Client: Which surface of the target does this nanobody cover? The target is a core-binding (CB) domain-containing protein from Eubacteriales.

Target sequence: MTKEEVLSKLMFDVELKGLSKNTKDEYYSRVKSYQNHYNKPATELGEEDIREFLRYLTTEKKLASASVNTYNSALRFLYGVTLNIKLNLRQIPRHRKQRKFPDI

Starting nanobody: QVQLQESGGGLVQAGGSLRLSCAASGSIASALLLTWYRQAPGKQREWVATMLLSGSKYYASSVEGRFTLSRDNAKNTVYLQMNSLKPEDTAVYYCNLRTRSSEYWGQGTQVTVSS

Structure prediction before any mutation:
Amino acid sequence: MTKEEVLSKLMFDVELKGLSKNTKDEYYSRVKSYQNHYNKPATELGEEDIREFLRYLTTEKKLASASVNTYNSALRFLYGVTLNIKLNLRQIPRHRKQRKFPDI
Amino acid sequence: QVQLQESGGGLVQAGGSLRLSCAASGSIASALLLTWYRQAPGKQREWVATMLLSGSKYYASSVEGRFTLSRDNAKNTVYLQMNSLKPEDTAVYYCNLRTRSSEYWGQGTQVTVSS
Repeated sequence: MTKEEVLSKLMFDVELKGLSKNTKDEYYSRVKSYQNHYNKPATELGEEDIREFLRYLTTEKKLASASVNTYNSALRFLYGVTLNIKLNLRQIPRHRKQRKFPDI
Repeated sequence: QVQLQESGGGLVQAGGSLRLSCAASGSIASALLLTWYRQAPGKQREWVATMLLSGSKYYASSVEGRFTLSRDNAKNTVYLQMNSLKPEDTAVYYCNLRTRSSEYWGQGTQVTVSS
């Protein structure tokens, strides 16, 4: 599959699932960014590539945890729903929320 | 059963414009995806643009900013406005309609862009 064919299948699934317009646009944008980062279709990438991409977003692009988690969500949808490829989700954990200040 | 018929192709000089039409024999109001593909001689079929049922539109990088999707549900027709055409846009253009259960293809219309 080409990068564009992956995006086309994603678009079918987001429409079929009835996701909000913002979520559909976000998933399209996040998956497009992921494939362009590697210049490869997601069908040629896997768990290790997802981990490295999320690390890159965190450490090189310095995105906030919430932003990185939106990429994680889009990629989980892509592989689980669109590509029907089982991932070991223990290898691609979400970032934890920031710790609340303790009451004093 | 839905039949699709593309029209509006032809010969145009580089920098010119064409509007392709895809007329359906039945309603397109329930189509989840309305997609244009193209295929140049000796190349694999290439995705061009998709419109979702919700109205969201997505374009291949090679055509973004130059091509525009629209549709007319009353006429059961999808349009592809192609501006600033380049020789590399030369191909047979195919319309595709996907529902929850079915996929339909048109026969294609030739677009030729001379330098």

Consultant: It covers a helical surface where the target's nonpolar M11, F12 and L16 lie alongside Y28 and the charged E15, K24 and D25. The binder's CDR1 and CDR3 loops meet the area around F12, CDR2 spans from M11 to Y28, and the framework reaches the target's E4, M11 and K32. Every structure and binding change here is a computer prediction, not an experimental observation. Residues are numbered sequentially along each chain, without an antibody numbering scheme.

Client: Round one is L33F/L52S. How does it fare?

Consultant: It scores far below the starting design, which remains the incumbent, our best so far. In CDR1, L33 rests against the target's F12, while L52 in CDR2 lies against its M11 and E15. The variant cannot be placed reliably on the target, so its contacts are unknown. Added bulk at 33 or lost nonpolar surface at 52 could be responsible.

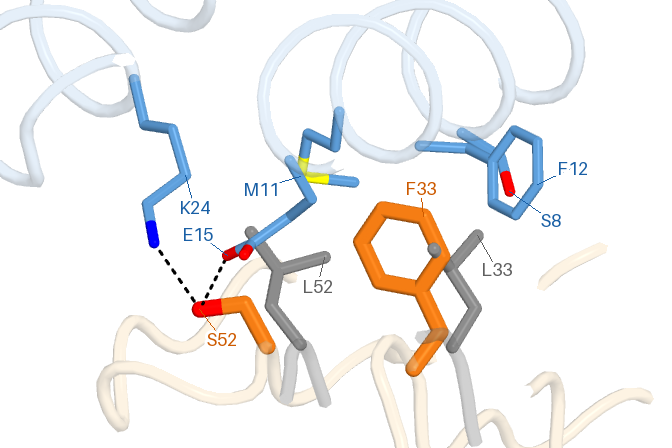
L33F/L52S is shown near target M11, F12 and E15, with old side chains gray, new ones orange and target residues blue. Dashes in these pictures mark polar contacts in a single prediction; the text goes by what most predictions agree on, which may be fewer bonds.

Client: What about L32Y, in CDR1?

Consultant: That is predicted to be severely damaging. The binder's L32 sits against the target's F12 and E15, and with tyrosine no dependable binding arrangement emerges. I infer that a large, rigid ring is too much for this space.

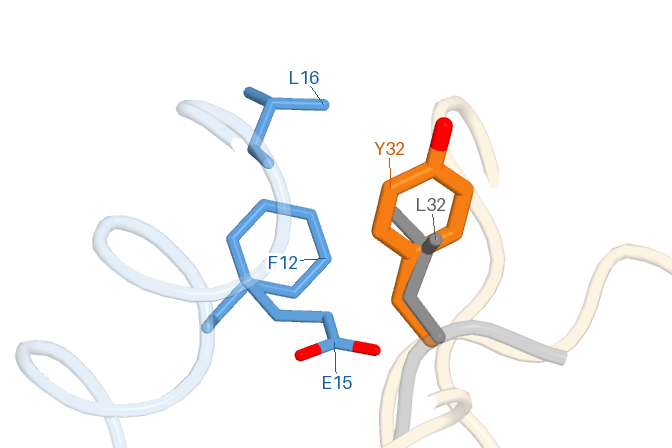
L32Y is shown beside target F12, E15 and L16.

Client: Round three makes the CDR2 edits S56Y/Y58M. What happens?

Consultant: The pair scores below the incumbent. The binder's S56 only grazes the target's K21 and D25, whereas its Y58 lies against M11 and Y28 and hydrogen-bonds to D25. Methionine has neither tyrosine's ring nor its hydroxyl, which may matter, but the variant's placement is uncertain and bulk at 56 could also contribute.

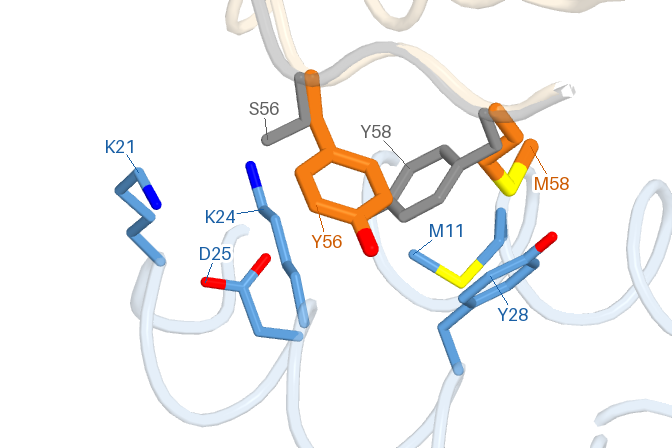
S56Y/Y58M is shown with target M11, K21, K24, D25 and Y28.

Client: And R98E, in CDR3?

Consultant: It is predicted to be very harmful. The binder's R98 leans on the target's F12, and the glutamate variant has no trustworthy fit. A negative charge may be unwelcome beside that aromatic ring, on a helix that already carries E15.

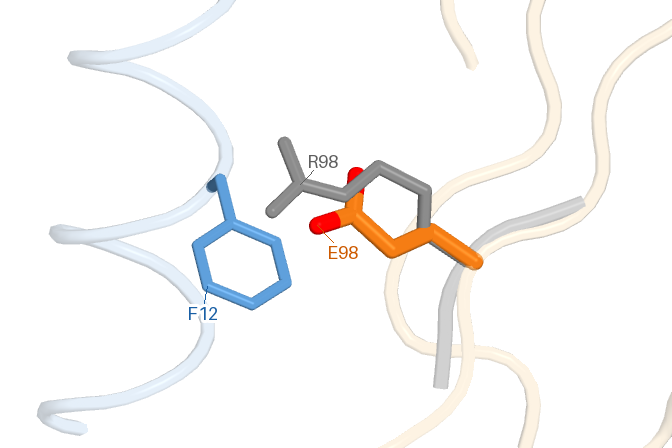
R98E is overlaid on the earlier design's pose, next to target F12.

Client: How does Y58L/Y59W do in CDR2?

Consultant: It falls far below the incumbent. Leucine cannot make the hydrogen bond from the binder's Y58 to the target's D25, and tryptophan enlarges a residue that only brushes the target's Y28. With no reliable structure for the variant, and both edits made together, I cannot divide the blame.

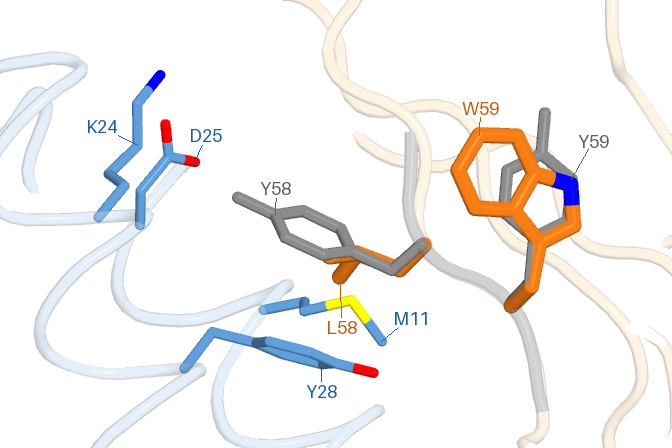
Y58L/Y59W is overlaid on the earlier design's pose, with target M11, K24, D25 and Y28.

Client: Round six combines edits in CDR2 and CDR3, T50V/R98T. What is the prediction?

Consultant: The combination is predicted to be damaging. The binder's T50 touches the target's M11, and its R98 touches F12. Valine replaces a hydroxyl with a methyl group at 50, while threonine shortens and neutralizes 98. The new contacts are unresolved, and neither edit can be judged alone from this pair.

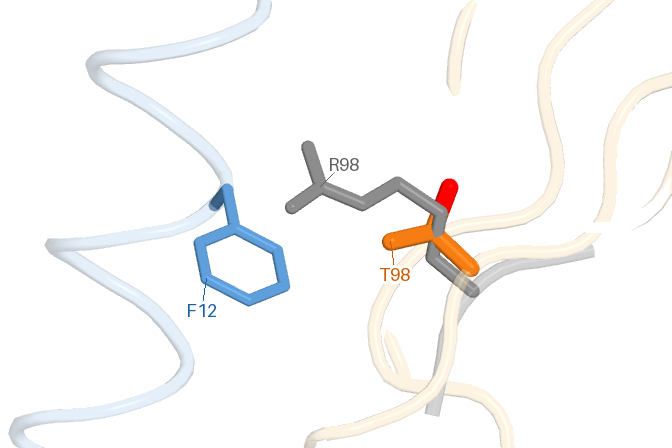
The R98T edit is shown beside target F12.

Client: What does L33F do by itself?

Consultant: It scores far below the incumbent, which is still the starting design. Leucine's contact with the target's F12 gives way to an uncertain placement, perhaps because phenylalanine is too bulky there. This edit alone suffices for a loss like that in round one, although that does not clear L52S.

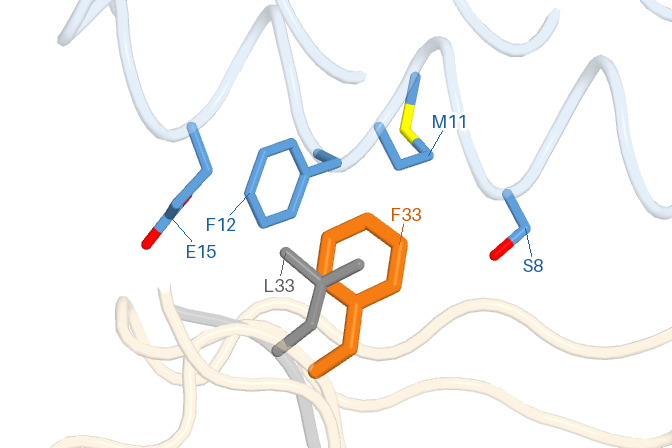
L33F is shown among target S8, M11, F12 and E15.

Client: How about L53N, in CDR2?

Consultant: It is predicted to be tolerated, scoring about level, so the incumbent stays. The binder's L53 rests on the target's E15, while asparagine hardly reaches it. That side-chain contact seems to contribute little.

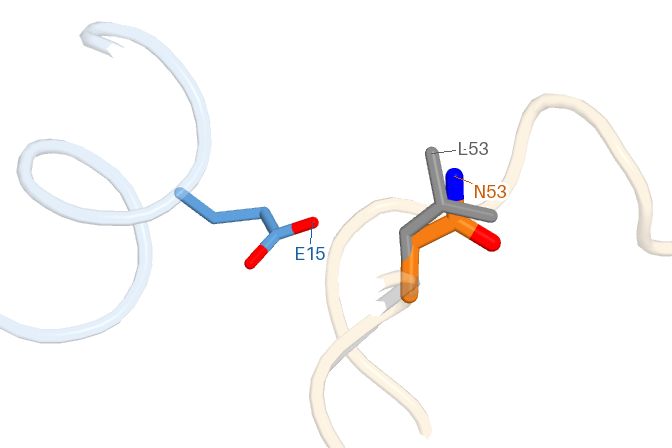
L53N is shown next to target E15.

Client: Round nine is L32V. How does it compare?

Consultant: It scores far above the incumbent and takes its place. Valine keeps leucine's contacts with the target's F12 and E15 and adds L16. Elsewhere, the binder's L53 gains a backbone hydrogen bond to E15, and its S61 gains a hydrogen bond to the target's K32. The shorter nonpolar side chain plausibly lets the binder settle more snugly against the helix.

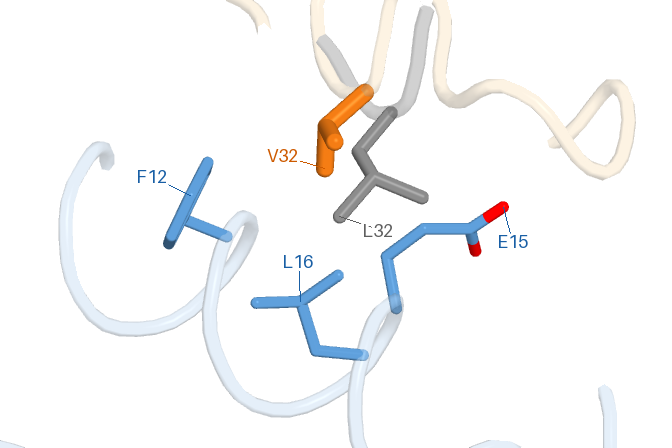
L32V is shown with target F12, E15 and L16.

Client: With V32 carried forward, what does L53Y do?

Consultant: It is predicted to be advantageous, and joins the incumbent. Tyrosine retains the backbone hydrogen bond to the target's E15 but gives up leucine's packing there, and the bond from the binder's S61 to the target's K32 disappears. These contacts do not explain the gain.

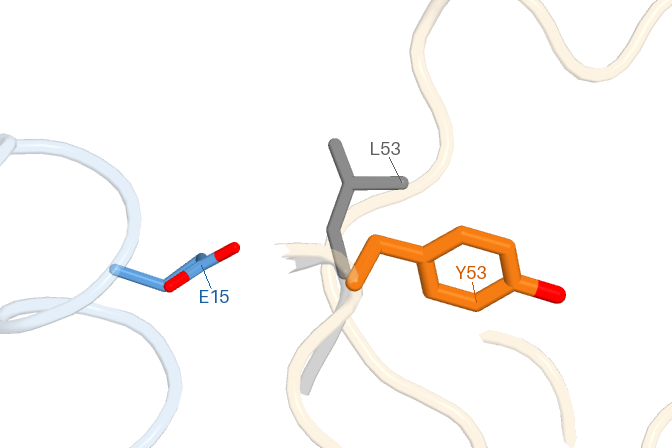
L53Y is shown beside target E15.

Client: And L52N, next door?

Consultant: That scores far below the incumbent. The binder's L52 nestles against the target's M11 and E15, while the asparagine variant finds no convincing position. A polar amide is probably a poor substitute for a leucine shaped to fit against methionine and the carbon stem of glutamate.

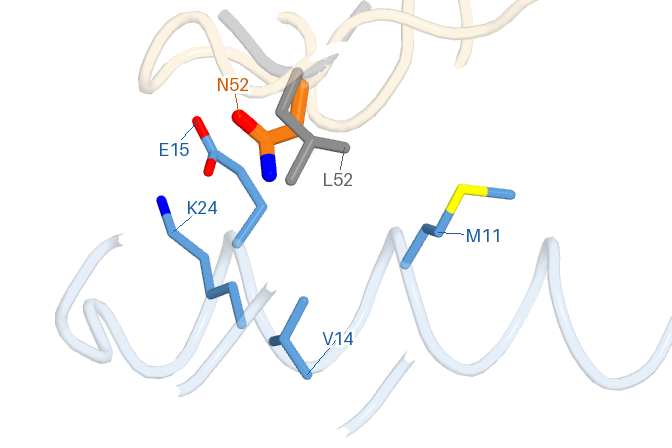
L52N is overlaid on the earlier design's pose, near target M11, V14, E15 and K24.

Client: Round twelve is R98T alone. What comes of it?

Consultant: It is predicted to be helpful, giving a new incumbent with V32, Y53 and T98. Threonine touches the target's F12 just as arginine does, so the contacts leave the gain unexplained, though a positive charge appears unnecessary here. The loss in round six might reflect T50V, or the different residues then at 32 and 53.

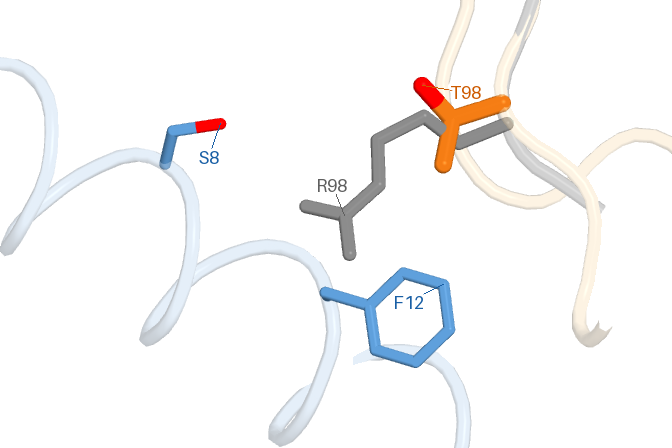
R98T is shown with target S8 and F12.

Client: What about V32L/S56T?

Consultant: The pair is predicted to be highly damaging. In the incumbent, V32 meets the target's F12, E15 and L16, and S56 skims its K21, K24 and D25. The variant has no dependable placement. Round nine makes the restored leucine a suspect, but this pair does not isolate it.

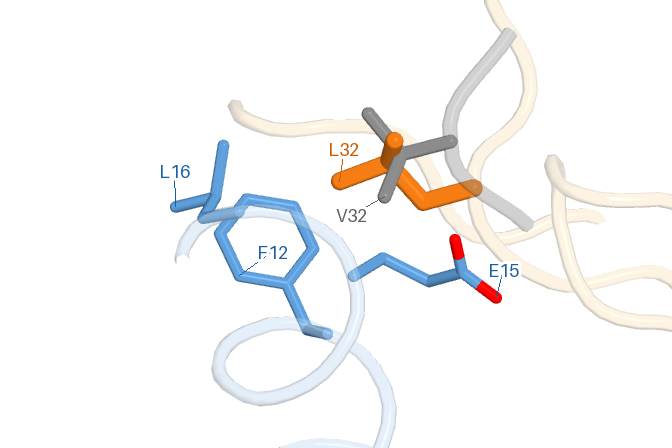
The V32L edit is shown near target F12, E15 and L16.

Client: How does L52I fare?

Consultant: It lands far below the incumbent. Leucine's fit against the target's M11 and E15 has no reliable counterpart in the variant. Isoleucine is equally large and also nonpolar, but branches closer to the backbone, so I infer that shape matters here as well as hydrophobicity.

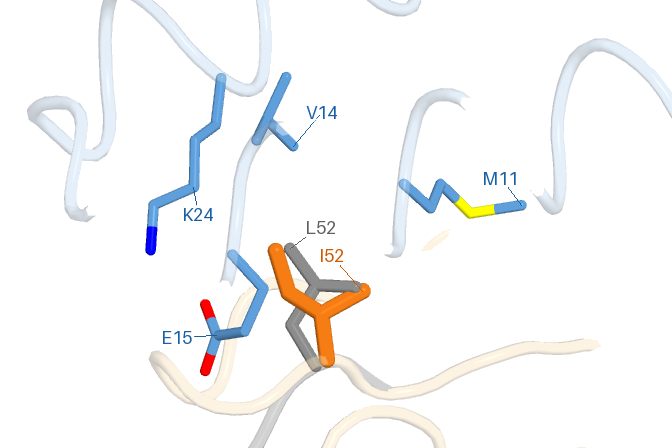
L52I is overlaid on the earlier design's pose, beside target M11, V14, E15 and K24.

Client: And V32L on its own?

Consultant: It is predicted to be very harmful. Valine's contacts with the target's F12, E15 and L16 give way to an unresolved interface, so the loss in round thirteen does not require S56T. With valine outscoring both leucine and, indirectly, tyrosine, binder position 32 seems to have room only for a compact side chain.

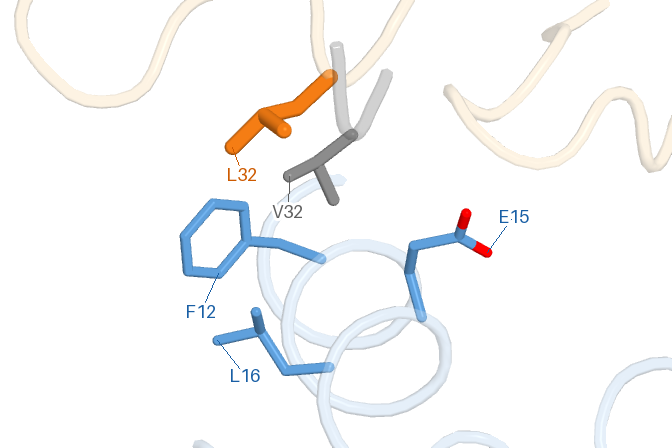
V32L is shown beside target F12, E15 and L16.

Client: Round sixteen is S56N/T98R. Where does it stand?

Consultant: It scores above the incumbent, and both edits are carried forward. Where serine scarcely reaches the target, the binder's N56 hydrogen-bonds to the backbone of K21, lies against K24 and hydrogen-bonds to D25. Asparagine reaches farther, and its amide can both donate and accept hydrogen bonds, which suits this polar patch. The binder's restored R98 touches the target's F12, as threonine does. The new contacts make S56N a plausible source of the gain, but no variant tests it alone.

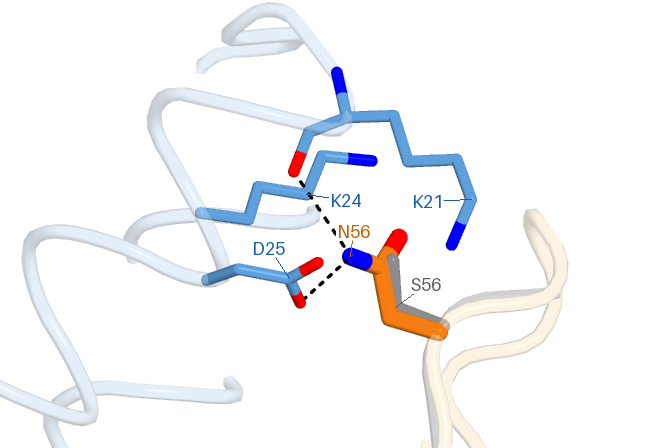
The S56N edit is shown with target K21, K24 and D25.

Client: What does Y58E do?

Consultant: It is predicted to be severely damaging. The incumbent's Y58 lies across the target's M11, D25 and Y28 and hydrogen-bonds to D25. The variant cannot be positioned with confidence, but glutamate removes the ring and would probably bring a negative charge close to that aspartate.

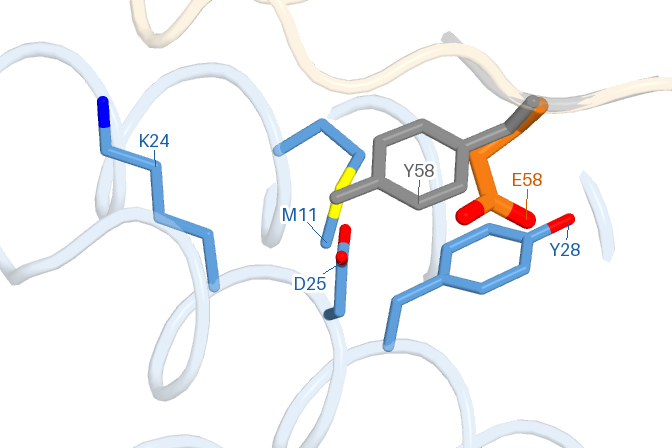
Y58E is overlaid on the earlier design's pose, near target M11, K24, D25 and Y28.

Client: Which design comes out best overall?

Consultant: The incumbent from round sixteen, which differs from the start by L32V/L53Y/S56N, with position 98 back at arginine. It scores far above the starting design, and its interface is predicted with confidence.

Final nanobody: QVQLQESGGGLVQAGGSLRLSCAASGSIASAVLLTWYRQAPGKQREWVATMLYSGNKYYASSVEGRFTLSRDNAKNTVYLQMNSLKPEDTAVYYCNLRTRSSEYWGQGTQVTVSS

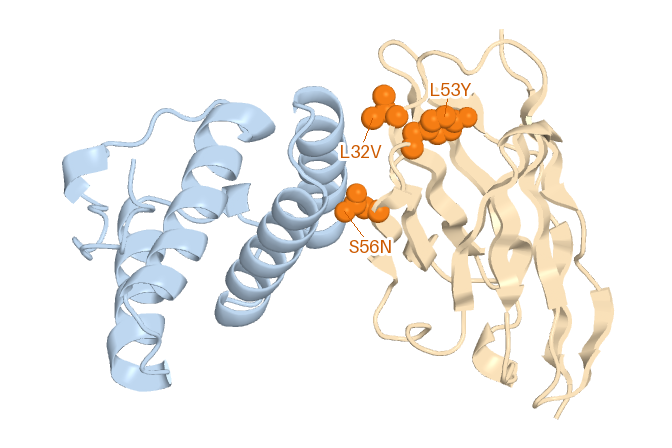
The whole final complex is shown with the target pale blue, the binder pale orange and the side chains that differ from the start as orange spheres.

Client: So what does this target want from a binder?

Consultant: Against the target's M11, F12, E15 and L16, the predictions favor closely fitting nonpolar side chains: a compact valine at binder position 32 and leucines at 33 and 52. They disfavor leucine or tyrosine at 32, phenylalanine at 33, and asparagine or even isoleucine at 52.

Toward the polar side of the site, they favor hydrogen-bonding partners in CDR2. The best design has S54 bonding to the target's E15 and K24, and N56 bonding to its K21 backbone and D25. The binder's Y58 offers a ring for the target's M11 and Y28 and a hydroxyl for D25. Every variant replacing it scores lower, although only glutamate is tried alone.

There is more freedom at binder position 53, whose hydrogen bond uses the backbone: tyrosine is favored, but asparagine is predicted to be harmless. At 98, arginine and threonine can each meet the target's F12, while the predictions argue against glutamate. The binder's W47 and R100 touch the target's E4 and L16 respectively, but like S54 they are never edited, so their importance rests on modelled contacts alone.